Biochemist: The starting design is a nanobody against a DJ-1/PfpI domain-containing protein from Clostridium.

The target sequence: MKTKGNLLGAICAGPRFLAKAGVLNDVKYTTSIINWTETHVQNFKEEDPFPRQNFIVDRVVRDKNVITAQGYAFIDFAVEILDYFDGFEDEEDKNNFIKITKGI

The nanobody sequence: QVQLQESGGGLVQSGGSLRLSCAASRNSFIALKTGWYRQAPGNQRELVASIKLEGITRYVDSVKGRFTISRDIAENTVYLQMNSLNPEDTAVYYCKGIFLGEGPAGEYWGKGTQVTVSS

Computed backbone of the complex, before any changes:
């Protein structure tokens, strides 16, 4: 990417806000809200706002300027955000960050 | 949205010290990387020091041994201790952070604080 656009990132249940804004209609994404249950209908008073044709079962998904992740994949999410903003000095820095934060 | 506020700049004589502070407006965001940048008139903005989530710090060679970046997680504040200042350290110092949390993840800049080192 020659230039960086505004990043839109959401994790766990947070992608719901991107869905309601229509952002997920044009990108692949993931979310911890795997299914829209009766509890969701009752709590949010709405039917499933997610465009499920674009849903990907993965820890973290980046498509264009949109990064989404499962709730358990917090470090994967952080790595993608840092990568987007050129926050790592080099691959060694990135690998060390992952090693230290994941305890491996 | 995160707002960053720098403080601690000012006029100091050569050989003196200053401590800069960068306070973030929200405790619910996680700082993935916070850095201090500086820009002297006519120059490009350049990294001075950074600290990432895992605690690893980095410094530009010209400030190693003189400057120390640190953080207070409870106060959501990052500091730059600047010792043995010389006139070439004169610049506007900017805090930059890469944050995530509830709401937009992103890159945020402070407005900057002037540091002037007299000979």
């Amino acid at each position: 990417m020659k230039t960086k656009g505004n990043l839109l990132g959401a994790i766990c249940a947070g992608p719901r806000f991107l869905a309601k804004a229509g952002v997920l209609n044009d990108v692949k994404y993931t979310t911890s809200i795997i299914n829209w249950t009766e509890t969701h209908v009752q709590n949010f008073k709405e039917e499933d706002p997610f465009p499920r044709q674009n849903f990907i079962v993965d820890r973290v998904v980046r498509d264009k300027n949109v990064i989404t992740a499962q709730g358990y994949a917090f470090i994967d999410f952080a790595v993608e955000i840092l990568d987007y903003f050129d926050g790592f000095e080099d691959e060694e820095d990135k690998n060390n960050f992952i090693k230290i934060t994941k305890g491996i | 949205q995160v707002q960053l506020q720098e403080s601690g700049g000012g006029l100091v004589q050569s050989g003196g010290s200053l401590r800069l502070s960068c306070a973030a407006s929200r405790n619910s965001f996680i700082a993935l990387k916070t850095g201090w940048y500086r820009q002297a008139p006519g120059n490009q903005r350049e990294l001075v020091a950074s600290i990432k989530l895992e605690g690893i710090t980095r410094y530009v060679d010209s400030v190693k041994g003189r400057f120390t970046i640190s953080r207070d997680i409870a106060e959501n504040t990052v500091y730059l201790q600047m010792n043995s200042l010389n006139p070439e350290d004169t610049a506007v110092y900017y805090c930059k952070g890469i944050f995530l949390g509830e709401g937009p993840a992103g890159e945020y800049w402070g407005k900057g604080t002037q540091v002037t080192v007299s000979s």

How does it sit?

Structural biologist: All the structures and binding effects we discuss are computed, not measured. Numbering runs sequentially along each chain rather than by an antibody scheme.

The nanobody covers a hydrophobic, largely helical surface. Its CDR1 and CDR3 loops meet the target between Phe74 and Phe85, while CDR2 lies against target Phe97 and Ile100. Binder Lys33 and Lys52 form salt bridges with target Glu89 and Asp93, respectively.

Biochemist: In CDR3, Leu100 touches target Phe74, Phe77, Ala78 and Ile81. Does L100I disrupt association?

Structural biologist: No, predicted association is about the same, so the starting design remains the current lead. Isoleucine keeps all those contacts except Ala78, suggesting some tolerance for hydrophobic shape.

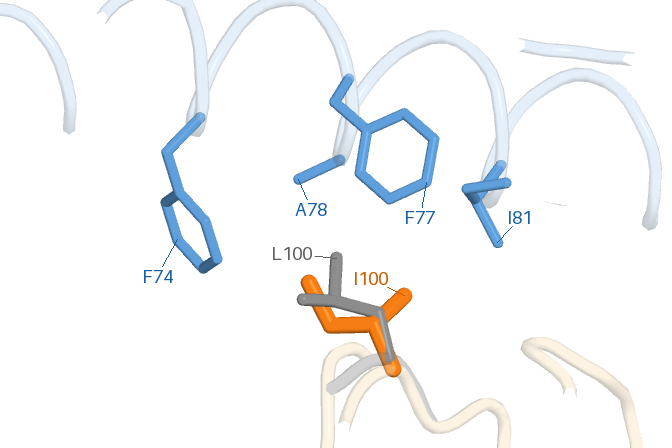
L100I beside target Phe74, Phe77, Ala78 and Ile81, with the old side chain gray, the new one orange and target residues blue. Here and below, any dashes link polar atoms that lie close in one sampled model; only those that persist from model to model count as bonds in the text.

Biochemist: CDR1's Leu32 rests against target Ala78, Ile81 and Leu82. Does L32D leave the target bound more firmly?

Structural biologist: No, far less firmly in the prediction, with no reliable placement of the binder. Burying a charge among hydrophobic side chains is probably too costly.

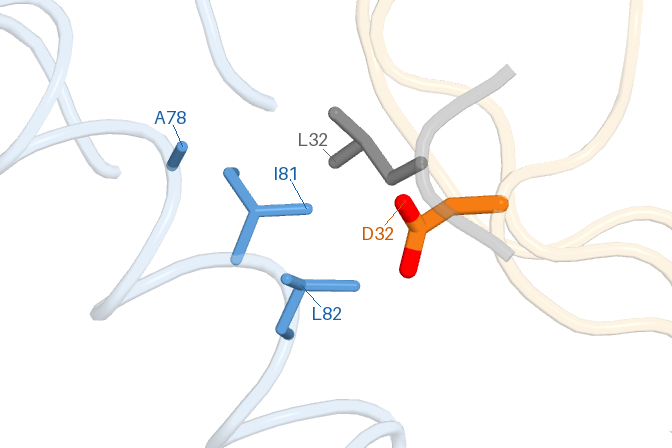
L32D near target Ala78, Ile81 and Leu82.

Biochemist: In CDR3, Pro104 has no consistent partner and Glu107 touches target Phe85. Does P104F+E107L weaken binding?

Structural biologist: No, it strengthens predicted binding and becomes the current lead. Binder Gly103 and Phe104 gain backbone hydrogen bonds with target Gly9, as does binder Ala105 with target Leu7. Removing proline may let the loop pair with that strand, and leucine may suit Phe85 better, but neither swap can be credited alone.

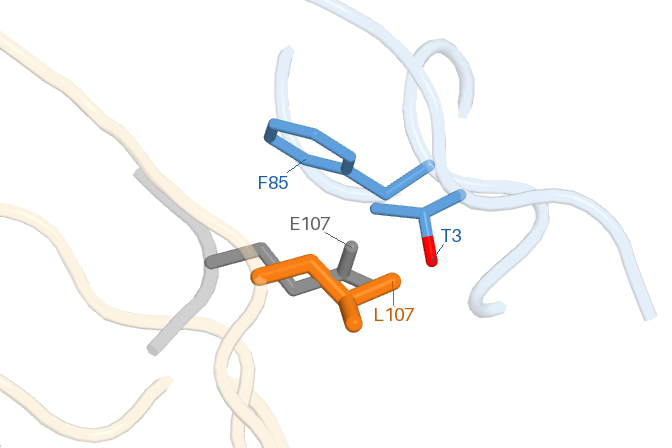
E107L near target Thr3 and Phe85.

Biochemist: The new Leu107 lies on target Phe85. How does L107Y alter recognition?

Structural biologist: Predicted recognition worsens. Tyrosine still meets Phe85, but binder Gly103 loses its hydrogen bond to target Gly9, perhaps because the bulkier ring shifts the loop.

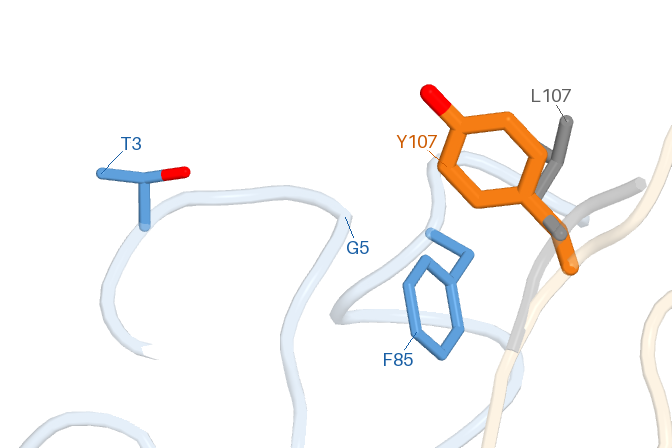
L107Y near target Thr3, Gly5 and Phe85.

Biochemist: CDR3's Ile98 contacts target Leu82 and Phe85. Does I98Y disrupt association?

Structural biologist: Yes, modelled association is severely disrupted, and no dependable arrangement emerges. Tyrosine is probably too large for this spot.

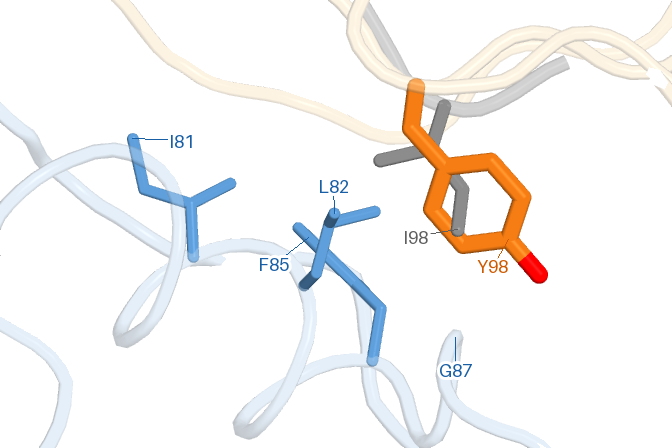
I98Y near target Ile81, Leu82 and Phe85.

Biochemist: CDR2's Lys52 leans on target Phe88 and pairs with Asp93. I'm curious whether K52F holds the target more firmly than the current lead does.

Structural biologist: No, about as firmly by prediction, so lysine stays. The ring contacts target Leu82, Phe88, Asp93 and Phe97, and this broader packing may offset the lost salt bridge.

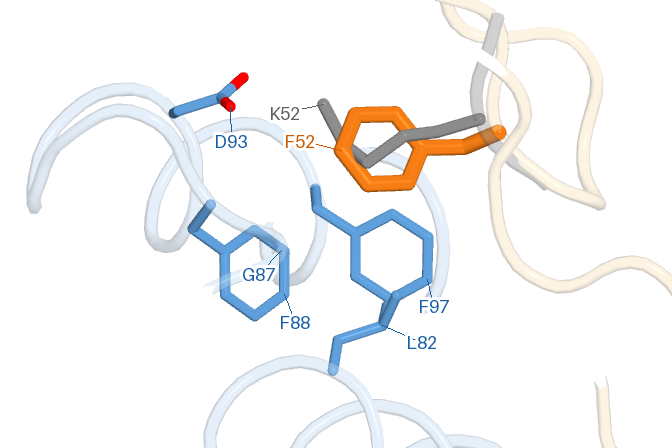
K52F among target Leu82, Phe88, Asp93 and Phe97.

Biochemist: CDR2's Ile56 touches target Ile100, while binder Leu100 touches target Phe74, Phe77 and Ile81. Does I56L+L100P weaken binding?

Structural biologist: Yes, predicted binding falls sharply, and the binder's position becomes uncertain. Proline could distort CDR3, although this round cannot separate the swaps.

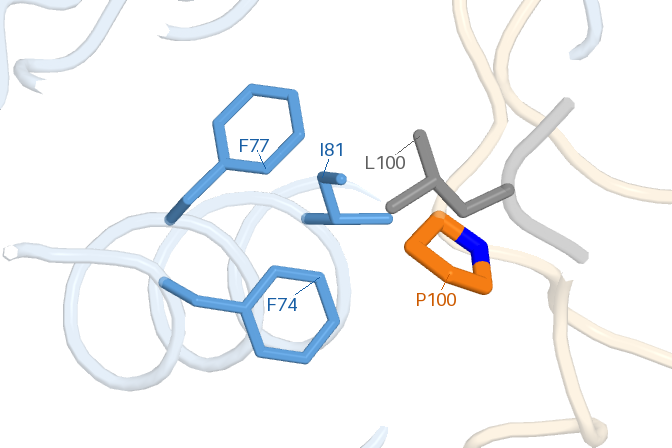
L100P near target Phe74, Phe77 and Ile81.

Biochemist: With binder Ile56 still on target Ile100, how does I56E alter recognition?

Structural biologist: Computed recognition worsens. Glutamate only grazes target Asn96 and Ile100, and binder Arg58 loses contact with target Glu89. A carboxylate seems a poor substitute for hydrophobic packing here.

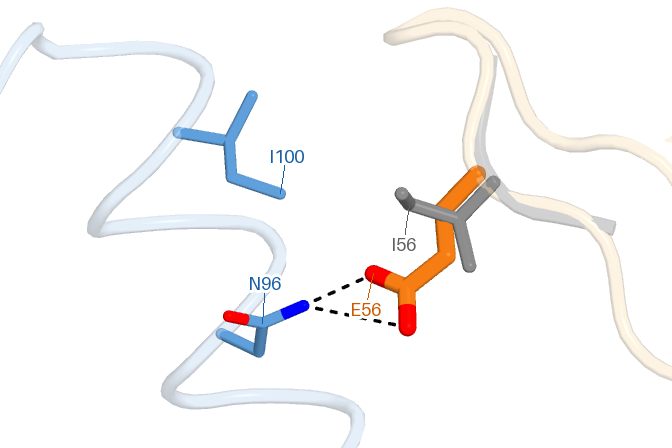
I56E near target Asn96 and Ile100.

Biochemist: Binder Leu100 covers target Phe74, Phe77 and Ile81, and Gly103 in the same loop hydrogen-bonds to target Gly9. Does L100K+G103D disrupt association?

Structural biologist: Yes, the predicted disruption is large. Lysine keeps leucine's neighbours, but aspartate loses the backbone bond, and binder Arg58 loses a salt bridge to target Asp93. Both swaps bring charge near hydrophobic groups, so either could be responsible.

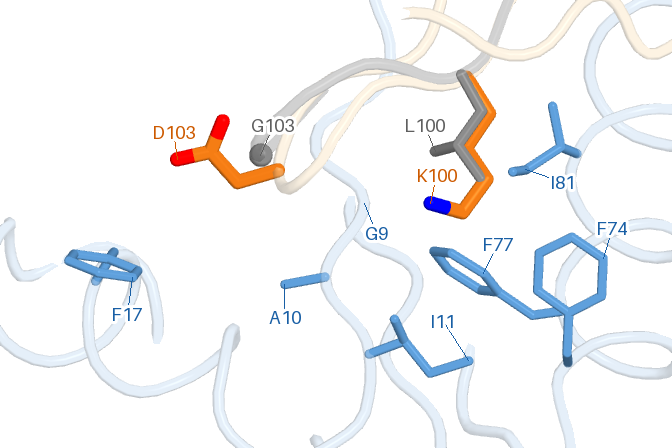
L100K+G103D near target Gly9, Phe17, Phe74, Phe77 and Ile81.

Biochemist: Binder Ile98 and Leu107 share target Phe85, with Ile98 also reaching target Leu82. Does I98L+L107P give a firmer hold?

Structural biologist: No, the expected hold is less firm. Leu98 adds contact with target Ile81, but the backbone bonds to target Leu7 and Gly9 disappear. Proline may upset the strand pairing, though the other swap could contribute.

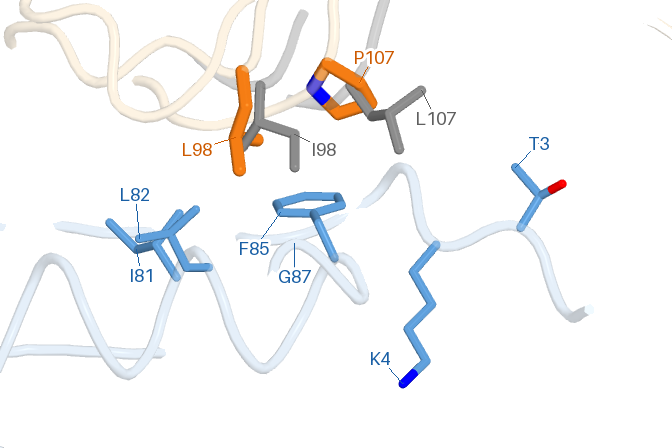
I98L+L107P near target Ile81, Leu82 and Phe85.

Biochemist: Binder Gly103 holds target Gly9 through its backbone. Does G103F weaken binding?

Structural biologist: No, it strengthens predicted binding and joins the current lead. The hydrogen bond survives while the ring reaches target Phe17, probably burying hydrophobic surface that glycine leaves uncovered.

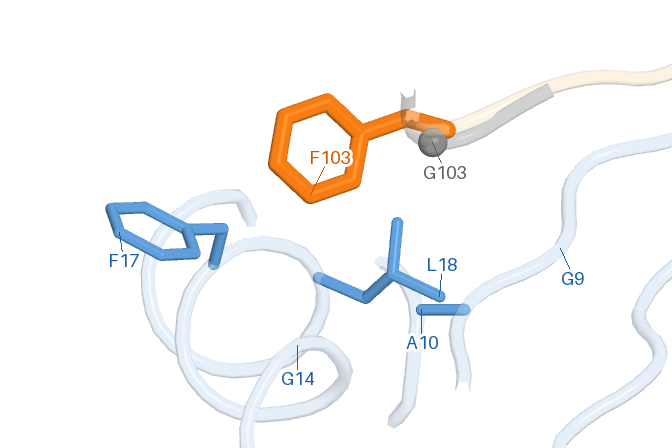
G103F near target Gly9, Phe17 and Leu18.

Biochemist: CDR2's Leu53 sits on target Phe97. How does L53I alter recognition?

Structural biologist: Modelled recognition is essentially unchanged, so leucine stays. Isoleucine meets the same ring and apparently serves equally well.

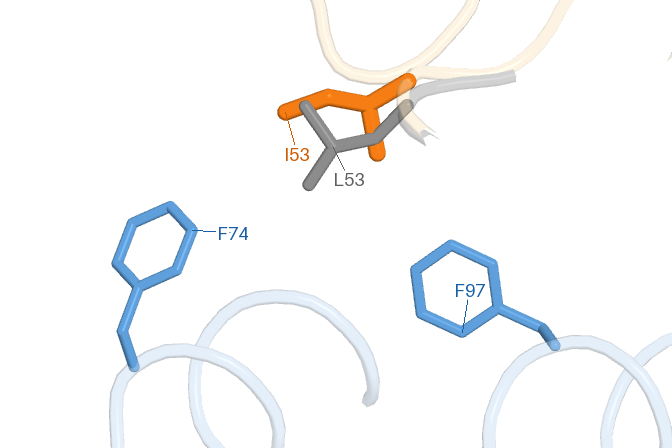
L53I near target Phe74 and Phe97.

Biochemist: Back to binder Leu100, against target Phe74, Phe77 and Ile81. Does L100P alone disrupt association?

Structural biologist: Yes, predicted association suffers greatly. Proline merely brushes Ile81, and binder Ile30 loses target Phe74. Lost packing and a constrained backbone are likely causes, and could also explain the I56L+L100P result.

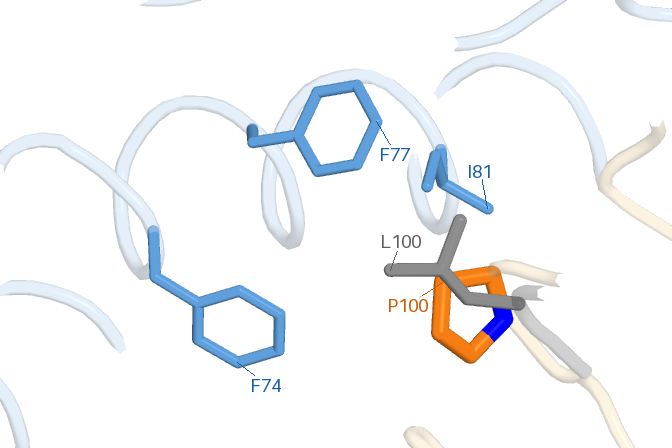
L100P beside target Phe74, Phe77 and Ile81.

Biochemist: In CDR2, Leu53 touches target Phe97, while Arg58 contacts target Glu89 and forms a salt bridge with Asp93. Does L53I+R58H leave the target bound more firmly?

Structural biologist: No, about as firmly in the prediction, and neither swap is kept. Ile53 retains Phe97 and His58 retains Glu89, so the lost salt bridge appears dispensable.

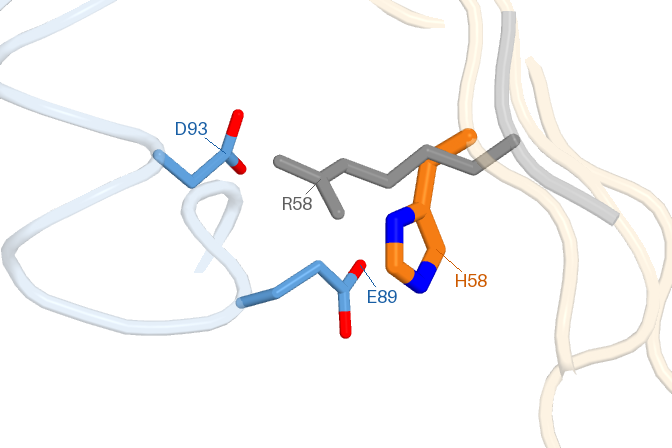
R58H near target Glu89 and Asp93.

Biochemist: CDR3's Gly106 just skims target Phe85. Does G106Y weaken binding?

Structural biologist: No, predicted binding looks unaffected, and glycine stays. Some CDR2 contacts rearrange, but tyrosine hardly engages Phe85 either, so it probably adds little.

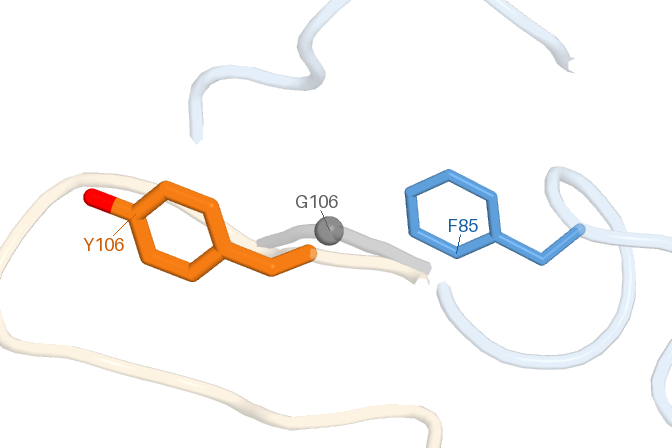
G106Y near target Phe85.

Biochemist: CDR2's Gly55 makes no lasting contact with the target. How does G55H alter recognition?

Structural biologist: Predicted recognition improves, making this the current lead. Histidine has no regular partner either, so direct contact does not explain the gain. Binder framework residues Tyr37 and Leu47 engage target Glu89, binder Ile56 reaches target Phe97, and binder Glu54 loses both its packing and its closeness to the like-charged target Asp93. That rearrangement might help, but G106Y shows much of it without benefit.

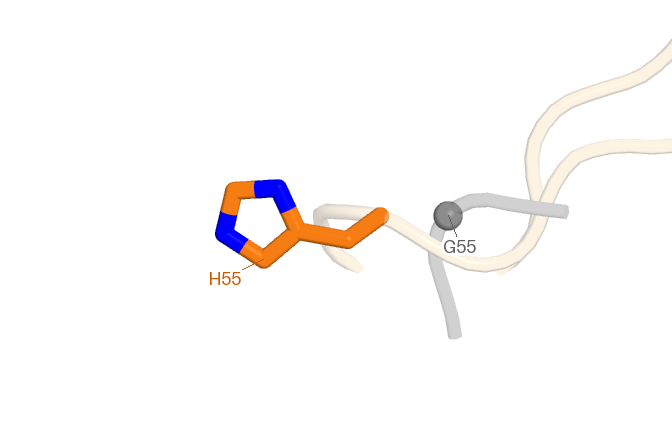
G55H, with no target residue close enough to be drawn.

Biochemist: Binder Leu53 touches target Phe97, binder Leu100 now meets target Phe77 and Ile81, and CDR3's Ala105 rests on and hydrogen-bonds to target Leu7. Does L53M+L100Y+A105K disrupt association?

Structural biologist: Yes, computed association is far poorer. Met53 and Tyr100 keep the same partners. Lys105 trades the Leu7 bond for one to target Gly9, while binder Phe103 loses its own bond there. Disturbed strand pairing is plausible, but no swap is isolated.

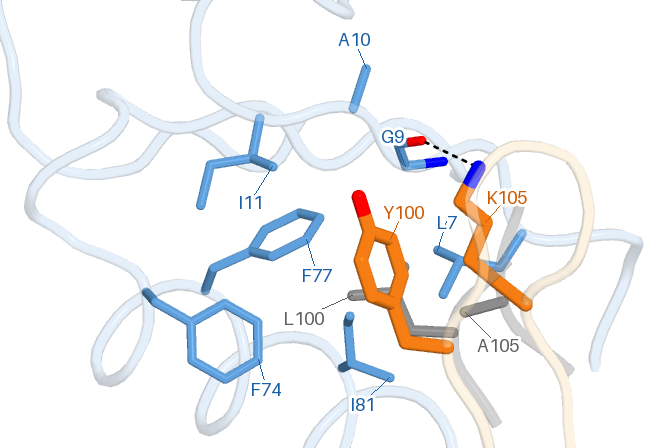
L100Y+A105K near target Leu7, Gly9, Phe77 and Ile81.

Biochemist: Binder Ile56 contacts target Phe97 and Ile100. In CDR3, Leu100 meets target Phe77 and Ile81, and Phe104 now only grazes target Leu7, Leu8 and Gly9. Does I56V+L100F+F104L hold the target more firmly?

Structural biologist: Yes, more firmly by prediction, and all three enter the current lead. Val56 keeps its partners, Phe100 adds target Gly9, and Leu104 settles on target Leu8. Binder Phe103 also gains target Ala10, Gly14 and Leu18. Together, the swaps seem to seat CDR3 more snugly.

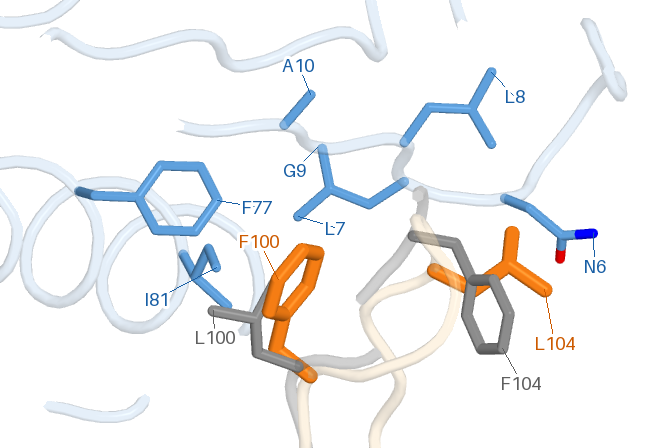
L100F+F104L near target Leu8, Gly9, Phe77 and Ile81.

Biochemist: Binder Lys52 lies against target Phe88 and Phe97 and pairs with Asp93. Does K52R weaken binding?

Structural biologist: Yes, it is predicted to. Arginine keeps Asp93 and Phe97 but loses Phe88, and binder Arg58 loses a salt bridge to target Asp90. Since lysine and phenylalanine both reach Phe88, that packing may matter more than charge.

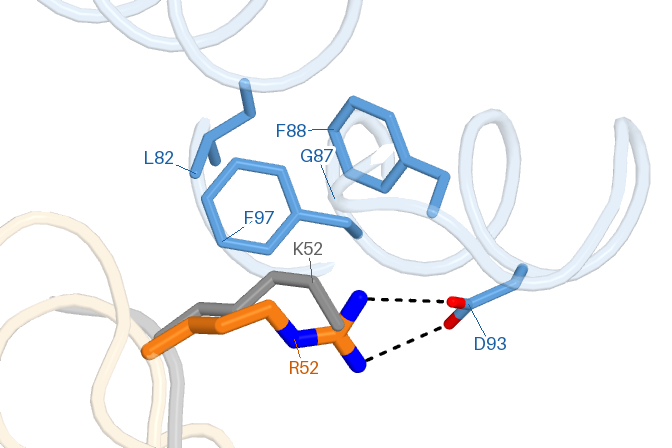
K52R near target Phe88, Asp93 and Phe97.

Biochemist: Which design comes out best overall?

Structural biologist: The one carrying G55H+I56V+L100F+G103F+P104L+E107L. Its predicted binding is far better than the starting design's, and its interface is modelled with confidence.

Its sequence: QVQLQESGGGLVQSGGSLRLSCAASRNSFIALKTGWYRQAPGNQRELVASIKLEHVTRYVDSVKGRFTISRDIAENTVYLQMNSLNPEDTAVYYCKGIFFGEFLAGLYWGKGTQVTVSS

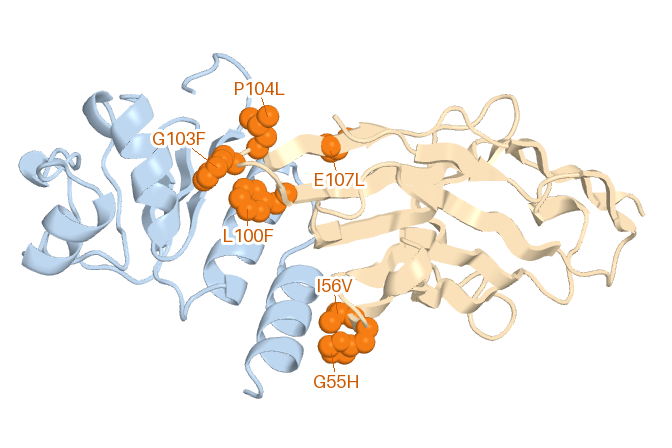
The whole final complex, with the target pale blue, the binder pale orange and side chains that differ from the start as orange spheres.

Biochemist: What does this target want from a binder?

Structural biologist: The predictions favor hydrophobic coverage of the target helix from Phe74 to Phe85, using aliphatic side chains at binder positions 30, 32, 98 and 107, and leucine, isoleucine or phenylalanine at 100. They also favor CDR3 backbone pairing with target Leu7 and Gly9, with binder Phe103 reaching target Phe17, a hydrophobic residue at 104 and alanine retained at 105.

In CDR2, they favor aliphatic residues at 53 and 56 around target Phe97 and Ile100, histidine at 55, and a side chain at 52 that reaches target Phe88. Binder Lys33, Lys52 and Arg58 meet the target's acidic edge, though the salt bridges from either 52 or 58 appear replaceable.

They disfavor acids at binder positions 32 and 56, tyrosine at 98 or 107, arginine at 52, proline at 100, and combinations that bring charge into CDR3's hydrophobic contacts or break its pairing with the target strand.